A tryptophan sits just ahead of an exposed strand in the target, acireductone dioxygenase from a protostome, and offers its backbone to an incoming chain. The starting design, a 76-residue minibinder, lays its second helix beside this stretch and runs a short strand and tail along it. The complexes described here are predictions, and every effect on binding is judged from those computed interfaces, with nothing measured.

Target sequence: MVQAWYMNDDVSEENRQEELHLSPPEFIDLDQLYAKTGVLYWKINADDYEKDELYAKIRSDRGYSYQDNLELSRDRIADYEQKCKIFFTEHIHSDEEIRFVLNGSGYFDVRDHEDKWIRIKVEKNDLIVLPAGIYHRFTLDKKDYIKVIRLFVGEPVWTAINRPADDHPARVRYLQSKA

Starting binder: QEVLEYLEKLKALLEELIELEKEIEEAYQAGDYEKAKAVAAEFKRVGNEFTSVENQLVDYLYILKHGNGIKDYWNQ

A model of the two together, with the target as the first chain:
């Protein structure tokens, strides 16, 4: 079950994989998450997604024609530490970021419109969509493993634009859609 | 070079969209509404590809100016 919360911003290499709650914790429900950020969520059975009518409808309605798999595991990929560093550098994309978790878990951190970090925990069965232009980053939790399907409208070139990027057209459009 | 490649891609996609629009119109005039629907779906797919290539060009130019990006970071 996906959960989101405003996080403690005192982040280091030593603690980045912790939940990083405020004291007291400030949870955000899915309606508030969407209202604050534009992030979308669906729950899809990862063990039977190929026959799932909701999964098929999401892909059809939103034009997600492209699919591949990404598996992030310390033991299975070269340059694991460097790739994790790249993912945790705050950035935007010109396109939606769509991830469907088949196994494992991790954190997507996103900025709200007041530039506050919201940490979103994703795990198996979670399909999440980050809007184009949202500042965000990703880290694995302490389990150090995630396997996802990545979706895209058309053929992707996986490009990240590191912050600052306030004048990038995708960022400008994102901010205008919430004004 | 890179900009020219993007522009040539966009031109080819635009030409394809123009042809698909003609096919949609022809199907409607012939009363073949199932064909019109099928061609309209292809038009949407190609239009999405056009937008994707446009975003790639914008990102390329932005990175060239600012140096703050990683293109195709999953394949590095």
């Amino acid at each position: 079950m996906v959960q989101a919360w405003y996080m403690n911003d005192d982040v280091s290499e030593e603690n980045r994989q912790e939940e990083l709650h405020l004291s007291p914790p400030e949870f955000i429900d899915l309606d508030q998450l969407y209202a604050k950020t534009g992030v979308l969520y669906w729950k899809i059975n990862a063990d039977d997604y190929e026959k799932d009518e909701l999964y098929a409808k999401i892909r059809s309605d939103r034009g997600y024609s492209y699919q591949d798999n990404l598996e992030l595991s310390r033991d299975r990929i070269a340059d694991y530490e460097q790739k994790c560093k790249i993912f945790f550098t705050e950035h935007i994309h010109s396109d939606e970021e769509i991830r469907f978790v088949l196994n494992g878990s991790g954190y997507f951190d996103v900025r709200d419109h007041e530039d506050k970090w919201i940490r979103i925990k994703v795990e198996k069965n979670d399909l999440i969509v980050l809007p184009a232009g949202i500042y965000h980053r990703f880290t694995l939790d302490k389990k150090d493993y995630i396997k996802v399907i990545r979706l895209f409208v058309g053929e992707p070139v996986w490009t990240a634009i590191n912050r600052p990027a306030d004048d990038h057209p995708a960022r400008v459009r994102y901010l205008q859609s919430k004004a | 070079q890179e900009v020219l490649e993007y522009l040539e891609k966009l031109k080819a996609l635009l030409e394809e969209l123009i042809e698909l629009e003609k096919e949609i119109e022809e199907a409607y005039q012939a009363g073949d509404y199932e064909k019109a629907k099928a061609v309209a779906a292809e038009f949407k797919r190609v239009g999405n590809e056009f937008t994707s290539v446009e975003n790639q060009l914008v990102d390329y130019l932005y990175i060239l100016k600012h140096g703050n990006g990683i293109k195709d970071y999953w394949n590095q």

Each mutant is made from, and compared with, the best design so far, called the reference. Substitutions are always in the binder and carry forward only when a mutant becomes the reference.

## Asp59→Phe and Asp72→Asn

Asp59, on the binder's second helix, hydrogen-bonds to target Ser94 and His168 while resting against Thr159 and Ile161. Asp72, in the binder's tail, pairs its backbone with that of the target's tryptophan, Trp158. With Asp59→Phe and Asp72→Asn, predicted binding is greatly reduced.

No reliable pose emerges, so there are no new contacts to read. I suspect the phenyl ring, which is bulky and cannot replace the carboxylate's hydrogen bonds, but the two changes are not separated.

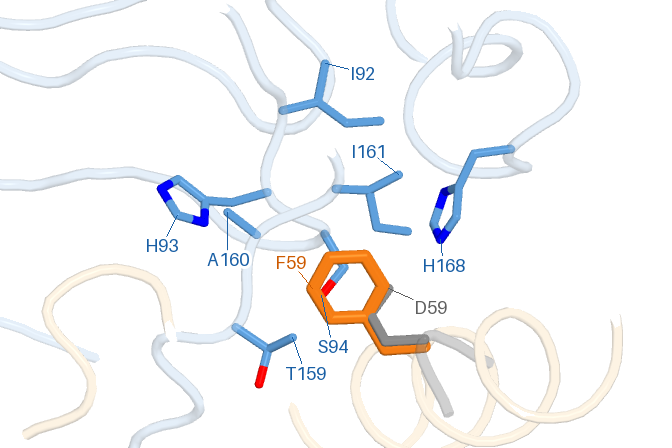
Asp59→Phe, with the old side chain gray, the new one orange and target residues, including Ser94, Thr159, Ile161 and His168, blue. The close-ups each come from a single predicted structure, whose polar contacts are dashed; only those that persist from model to model count as bonds in the text.

## Ile70→Leu

In the binder's strand, Ile70 leans on target Ile86 and makes a backbone hydrogen bond with Ala160. Ile70→Leu leaves predicted binding essentially unchanged. Leucine keeps both contacts, as one might expect of a similar hydrophobe, although binder Ser52 loses its bond to the backbone of target Glu155.

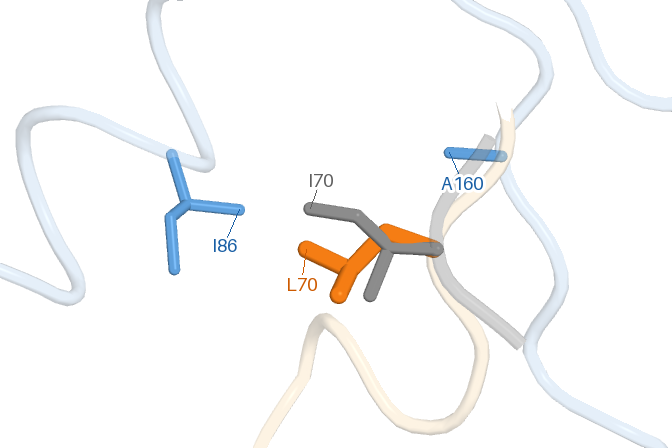
Ile70→Leu beside target Ile86 and Ala160.

## Asn68→Phe

Asn68 lies in the loop between the binder's helix and strand, hydrogen-bonding to the backbone of target Asn162 and Pro164. The modelled interface deteriorates with Asn68→Phe.

The ring finds no lasting partner, and binder Asp59 and Lys71 slip off target Ile161 and Val157, respectively. Binder His66 gains a bond to target Asp167, apparently too little to compensate. The asparagine probably pins this turn and helps position the segments on either side.

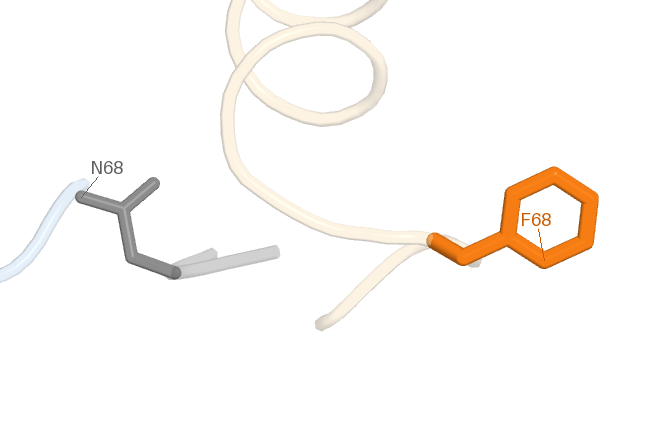
Asn68→Phe, with the old binder laid onto the new pose and no target residue near enough to draw.

## His66→Asn and Gly69→Ala

Binder His66, at the helix end, only grazes target Asp167, and Gly69, in the binder's strand, just brushes target Ala160 and Ile161. The mutant carrying His66→Asn and Gly69→Ala is a poorer predicted binder.

Asn66 has no persistent contact. Ala69 settles against target Ile161, but binder Asp59 loses its contact with that residue, amid other shifts along the interface. The added methyl may disturb a close fit, though either substitution could be responsible.

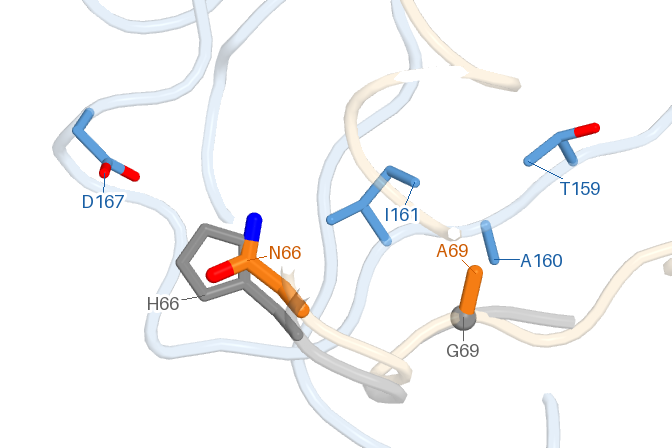
Gly69→Ala and His66→Asn with target Thr159, Ala160, Ile161 and Asp167.

## Asn48→Lys

Further back on the binder's helix, Asn48 touches target Val153. Predicted affinity stays about level after Asn48→Lys. The longer side chain reaches the backbone of target Asp61 and lies against Arg62, while binder Ser52 and Tyr62 each give up a contact. It looks like an even trade at the rim of the site.

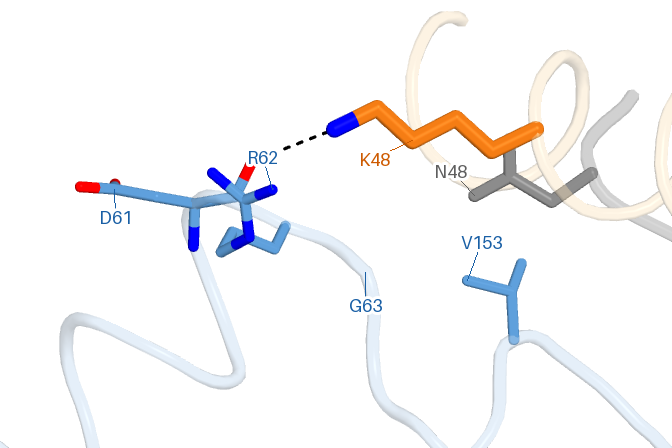
Asn48→Lys with target Asp61, Arg62, Gly63 and Val153.

## Asp72→Gln

Binder Asp72 holds target Trp158 through the backbone alone. Asp72→Gln makes no appreciable difference to predicted binding.

Glutamine keeps that bond, adds hydrogen bonds to target His91 and His93, and meets Phe87 and Ala160. Other contacts rearrange, with binder Asp59, Tyr62 and Lys71 all losing some packing, which may cancel the gain. A better-connected side chain need not mean a better interface.

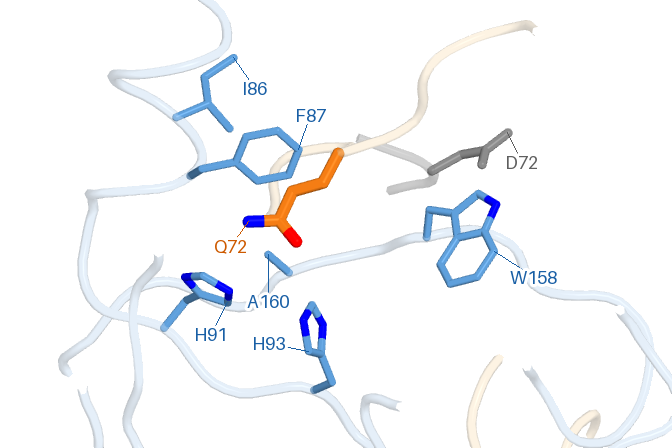
Asp72→Gln, with the old binder laid onto the new pose, near target Phe87, His91, His93 and Trp158.

## Lys71→Met

Lys71, in the binder's strand, lies against target Val157. Lys71→Met is predicted to boost binding, and this mutant becomes the reference.

Methionine rests on target Thr159, and binder Asp72 takes over the contact with Val157, although binder Ser52 loses its bond to target Glu155. An uncharged side chain plausibly suits this valine and threonine surface better, since covering it no longer risks taking water away from a charged group.

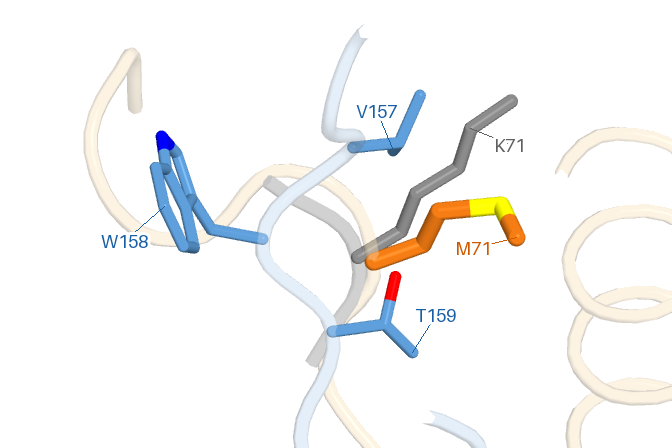
Lys71→Met alongside target Val157, Trp158 and Thr159.

## Glu34→Lys and Trp74→Tyr

Glu34, on the binder's second helix, has no regular partner, whereas Trp74 in its tail nestles among target Leu70, Ile77, Lys83, Phe87 and Trp158. With Glu34→Lys and Trp74→Tyr, predicted binding is about unchanged.

Lys34 is likewise unengaged. Tyrosine keeps target Leu70 and Trp158 and adds Arg150, letting go of the rest. The patch seems able to accommodate either aromatic ring.

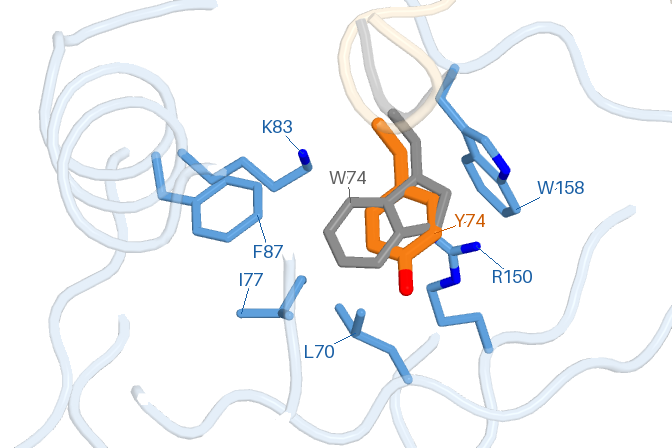
Trp74→Tyr among target Leu70, Ile77, Lys83, Phe87, Arg150 and Trp158.

## Asn55→Asp and Asp72→Asn

From the binder's helix, Asn55 hydrogen-bonds to target Asp95 and the backbone of Ser94. Binder Asp72 now touches target Val157 as well as pairing with Trp158. Predicted affinity decreases with Asn55→Asp and Asp72→Asn.

Asp55 loses the amide's bonds and brings a negative charge close to target Asp95, while Asn72 retains only the backbone pairing. Repulsion is the likelier culprit, though this mutant cannot apportion the loss.

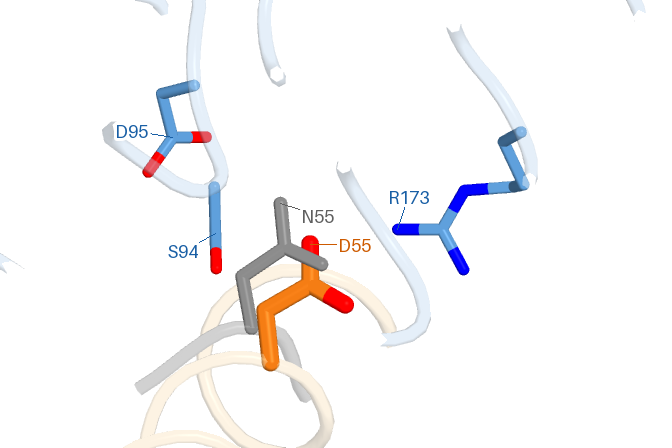
Asn55→Asp with target Ser94, Asp95 and Arg173.

## Ile70→Thr and Met71→Thr

In the binder's strand, Ile70 and Met71 rest on target Ile86 and Thr159, respectively. The modelled interface improves with Ile70→Thr and Met71→Thr, and both pass into the reference.

Thr70 gives up target Ile86 but keeps the backbone bond to Ala160. Thr71 touches target Val157 and hydrogen-bonds to Thr159. The tail shifts too: binder Tyr73 leaves target Trp158 for Leu70, and the backbones of binder Tyr73 and Asn75 bond to target Arg150. Threonine's preference for strands and the new hydroxyl bond may both help, but neither substitution can be credited alone.

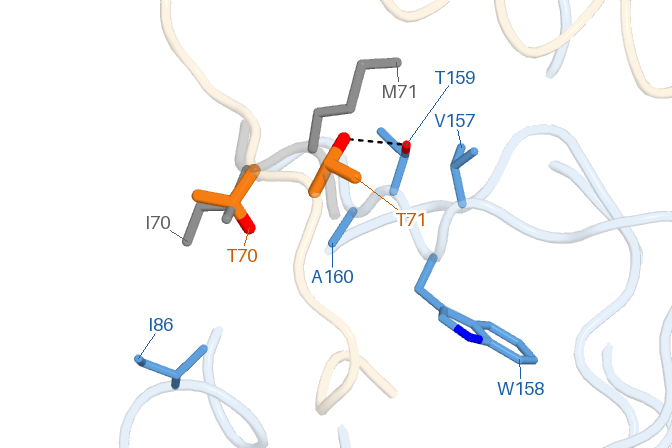
Ile70→Thr and Met71→Thr with target Ile86 and the stretch from Val157 to Ala160.

## Asn55→Gln and Thr71→Ile

Binder Asn55 bridges target Ser94 and Asp95, and binder Thr71 engages target Val157 and Thr159. Together, Asn55→Gln and Thr71→Ile give a far poorer predicted binder.

Glutamine still bonds to target Asp95 but misses the Ser94 backbone. Isoleucine, lacking a hydroxyl, only skims the target, and the bonds from binder Ser52 to target Val153 and from binder Tyr73 to target Arg150 disappear. Loosening helix and strand at once may explain the size of the drop.

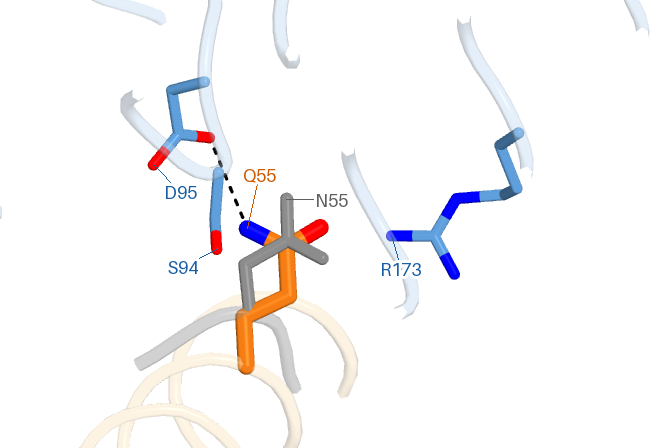
Asn55→Gln near target Ser94, Asp95 and Arg173.

## Gly69→Arg and Asp72→Thr

Binder Gly69 sits lightly by target Ala160 and Ile161, and binder Asp72 maintains its backbone bond to target Trp158. Gly69→Arg with Asp72→Thr is predicted to diminish binding sharply.

Both new residues make only glancing contact. Binder Thr71 now pairs with target Ala160, previously the partner of binder Thr70, and binder Asn68 loses its bonds to target Asn162. The strand appears to have slipped out of register, perhaps because arginine cannot fit where glycine does, though the threonine may contribute.

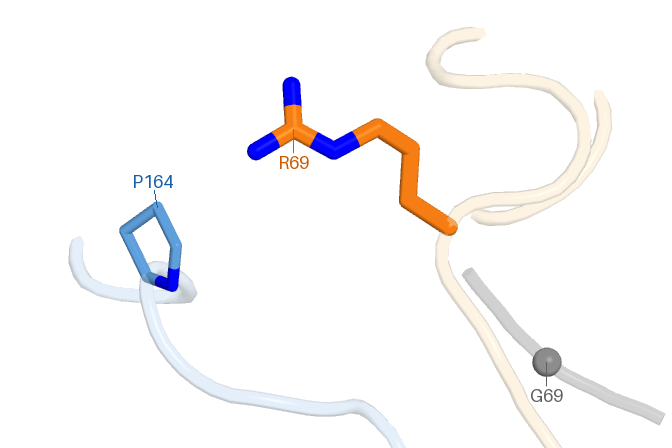
Gly69→Arg near target Pro164, with the old binder laid onto the new pose.

## Asn55→Asp

Here Asn55→Asp comes alone, replacing the binder amide that bonds to target Ser94 and Asp95. Predicted binding is reduced.

Aspartate still touches target Ser94 and even forms a salt bridge with Arg173, but it forfeits the hydrogen bonds and faces the like charge of Asp95. Since the two side chains are nearly the same shape, the inference is that this spot wants a hydrogen-bond donor and resists an acid.

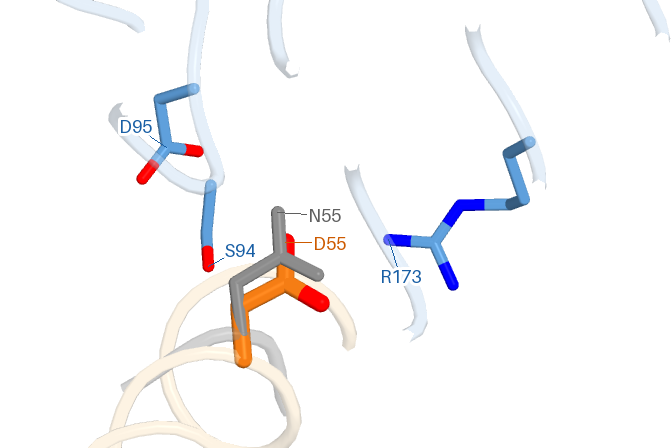
Asn55→Asp beside target Ser94, Asp95 and Arg173.

## Gln56→Gly and Asp59→Val

On the binder's helix, Gln56 bonds to the backbone of target Glu155 and covers Val157, while binder Asp59 links target Ser94 and His168. The modelled interface deteriorates severely under Gln56→Gly and Asp59→Val.

Glycine scarcely reaches the target. Valine fits against target Val157, Thr159 and Ile161 but has no polar group, and binder Asn55 also lets go of target Ser94. Hydrophobic contact seems a poor replacement for this polar network, and glycine may additionally weaken the helix.

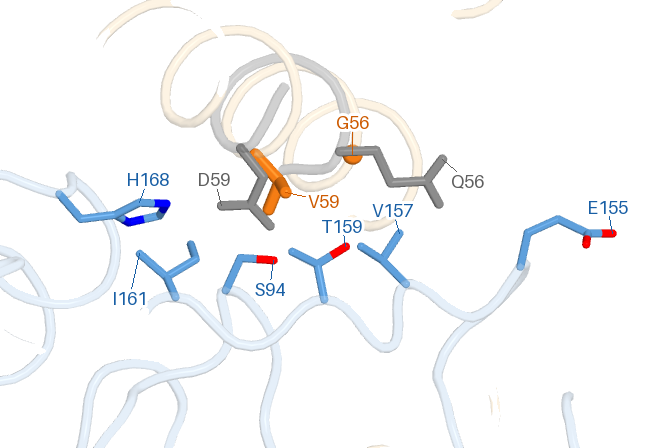
Asp59→Val and Gln56→Gly with target Ser94, Glu155, Val157, Thr159, Ile161 and His168.

## Glu25→Ile and Ser52→Thr

Glu25, on the binder's first helix, makes no sustained contact, and Ser52, on its second, hydrogen-bonds to the backbone of target Val153. Predicted affinity increases with Glu25→Ile and Ser52→Thr, making this the new reference.

Threonine preserves the bond and adds packing against target Phe152, while Ile25 stays out of the interface. The extra methyl is the natural explanation, although it is not tested by itself.

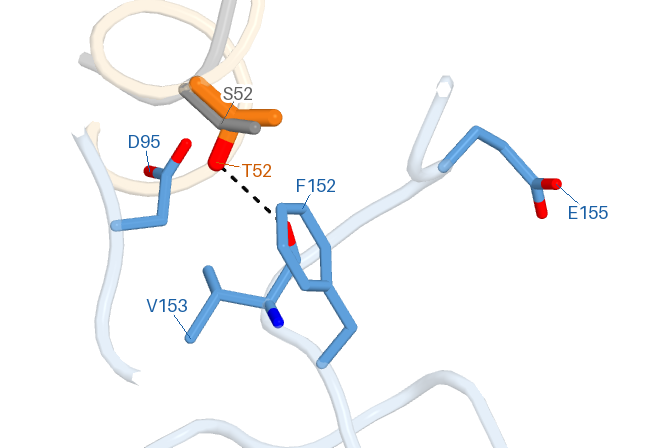
Ser52→Thr with target Asp95, Phe152, Val153 and Glu155.

## Phe50→Lys

Binder Phe50 belongs to the interface helix but does not engage the target. After Phe50→Lys, predicted binding is much the same. Lysine finds no partner either, which probably explains why so drastic a change in chemistry registers so little.

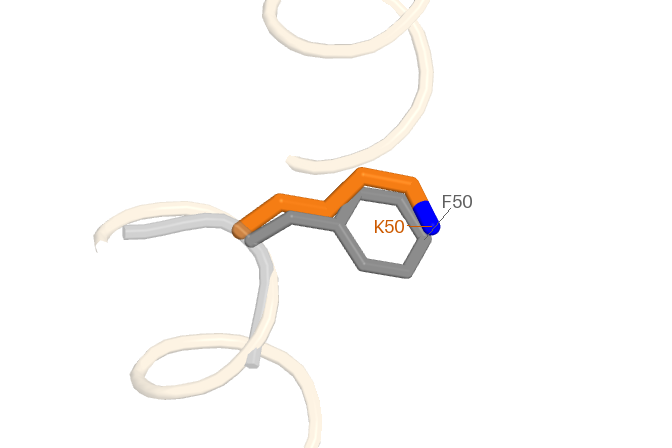
Phe50→Lys, with no target residue close enough to draw.

## Glu34→Lys

Glu34→Lys, now on its own, reverses a charge at a binder position with no stable target contact. The modelled interface holds steady. The lysine also remains free, suggesting that charge here matters little to the target.

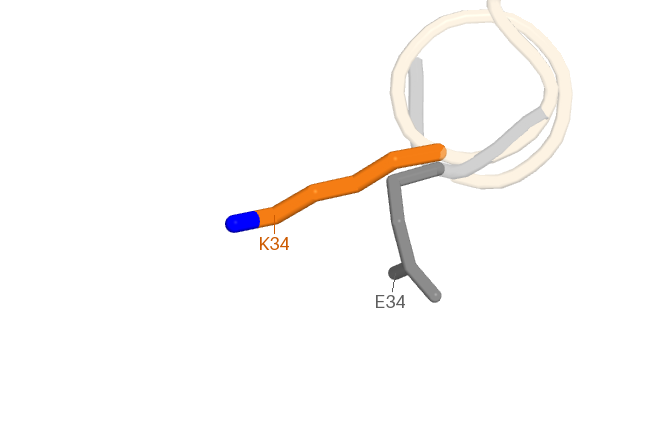
Glu34→Lys, with no target residue within drawing range.

## Tyr73→Glu

In the binder's tail, Tyr73 lays its ring on target Leu70 and bonds through its backbone to Arg150. Tyr73→Glu leaves predicted affinity roughly where it was.

Glutamate keeps the backbone bond but loses the packing, and binder Asn75 releases target Arg150. The contacts do not explain why these losses cost so little.

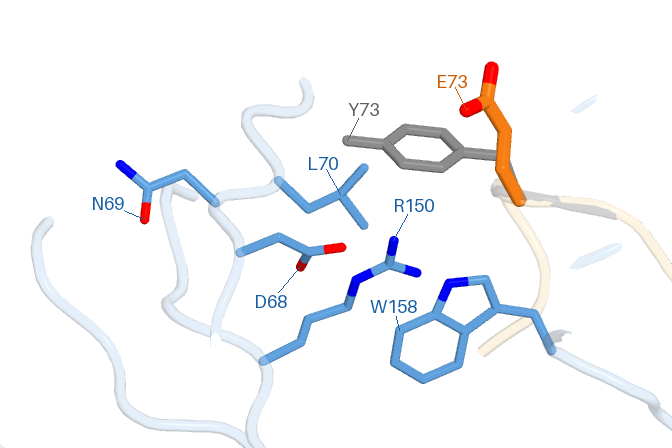
Tyr73→Glu with target Asp68, Asn69, Leu70, Arg150 and Trp158.

## What the target wants

The best design overall is the Glu25→Ile and Ser52→Thr mutant, which also inherits Ile70→Thr and, by way of methionine, Lys71→Thr. It is a far better predicted binder than the start, and its interface is modelled with confidence.

Final binder: QEVLEYLEKLKALLEELIELEKEIIEAYQAGDYEKAKAVAAEFKRVGNEFTTVENQLVDYLYILKHGNGTTDYWNQ

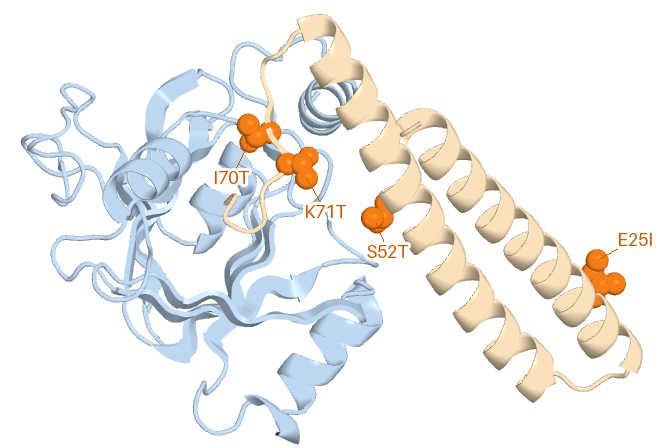
The final complex, with the target pale blue, the binder pale orange and side chains that differ from the start as orange spheres.

On the binder's helix, the predictions favor well-matched polar groups: an asparagine at 55 for target Ser94 and Asp95, and an aspartate at 59 for target Ser94 and His168. Binder Thr52 and Gln56 combine packing with hydrogen bonds to the target backbone. Binder Val58, Tyr62 and Ile63, never varied, lie on the target surface around Ile161, His168 and Pro169.

Beyond the helix, they favor a binder with Asn68 to fasten the turn, probably glycine at 69, and a strand that pairs in register with target Ala160 and Trp158. Threonines at binder positions 70 and 71 are the best combination tried. The tail is more forgiving, accepting glutamine at 72, glutamate at 73 or tyrosine at 74 in the backgrounds tested. In the final model, binder Trp74 occupies a largely hydrophobic patch, and binder Gln76 reaches target His91, His93, Arg99 and His136.

The predictions argue most directly against an acid at binder position 55 and a phenylalanine at 68. With less certainty, because the evidence comes from paired substitutions, they also disfavor hydrophobic residues at 59, glycine at 56, added bulk at 69, and lengthening the amide at 55 while removing the hydroxyl at 71.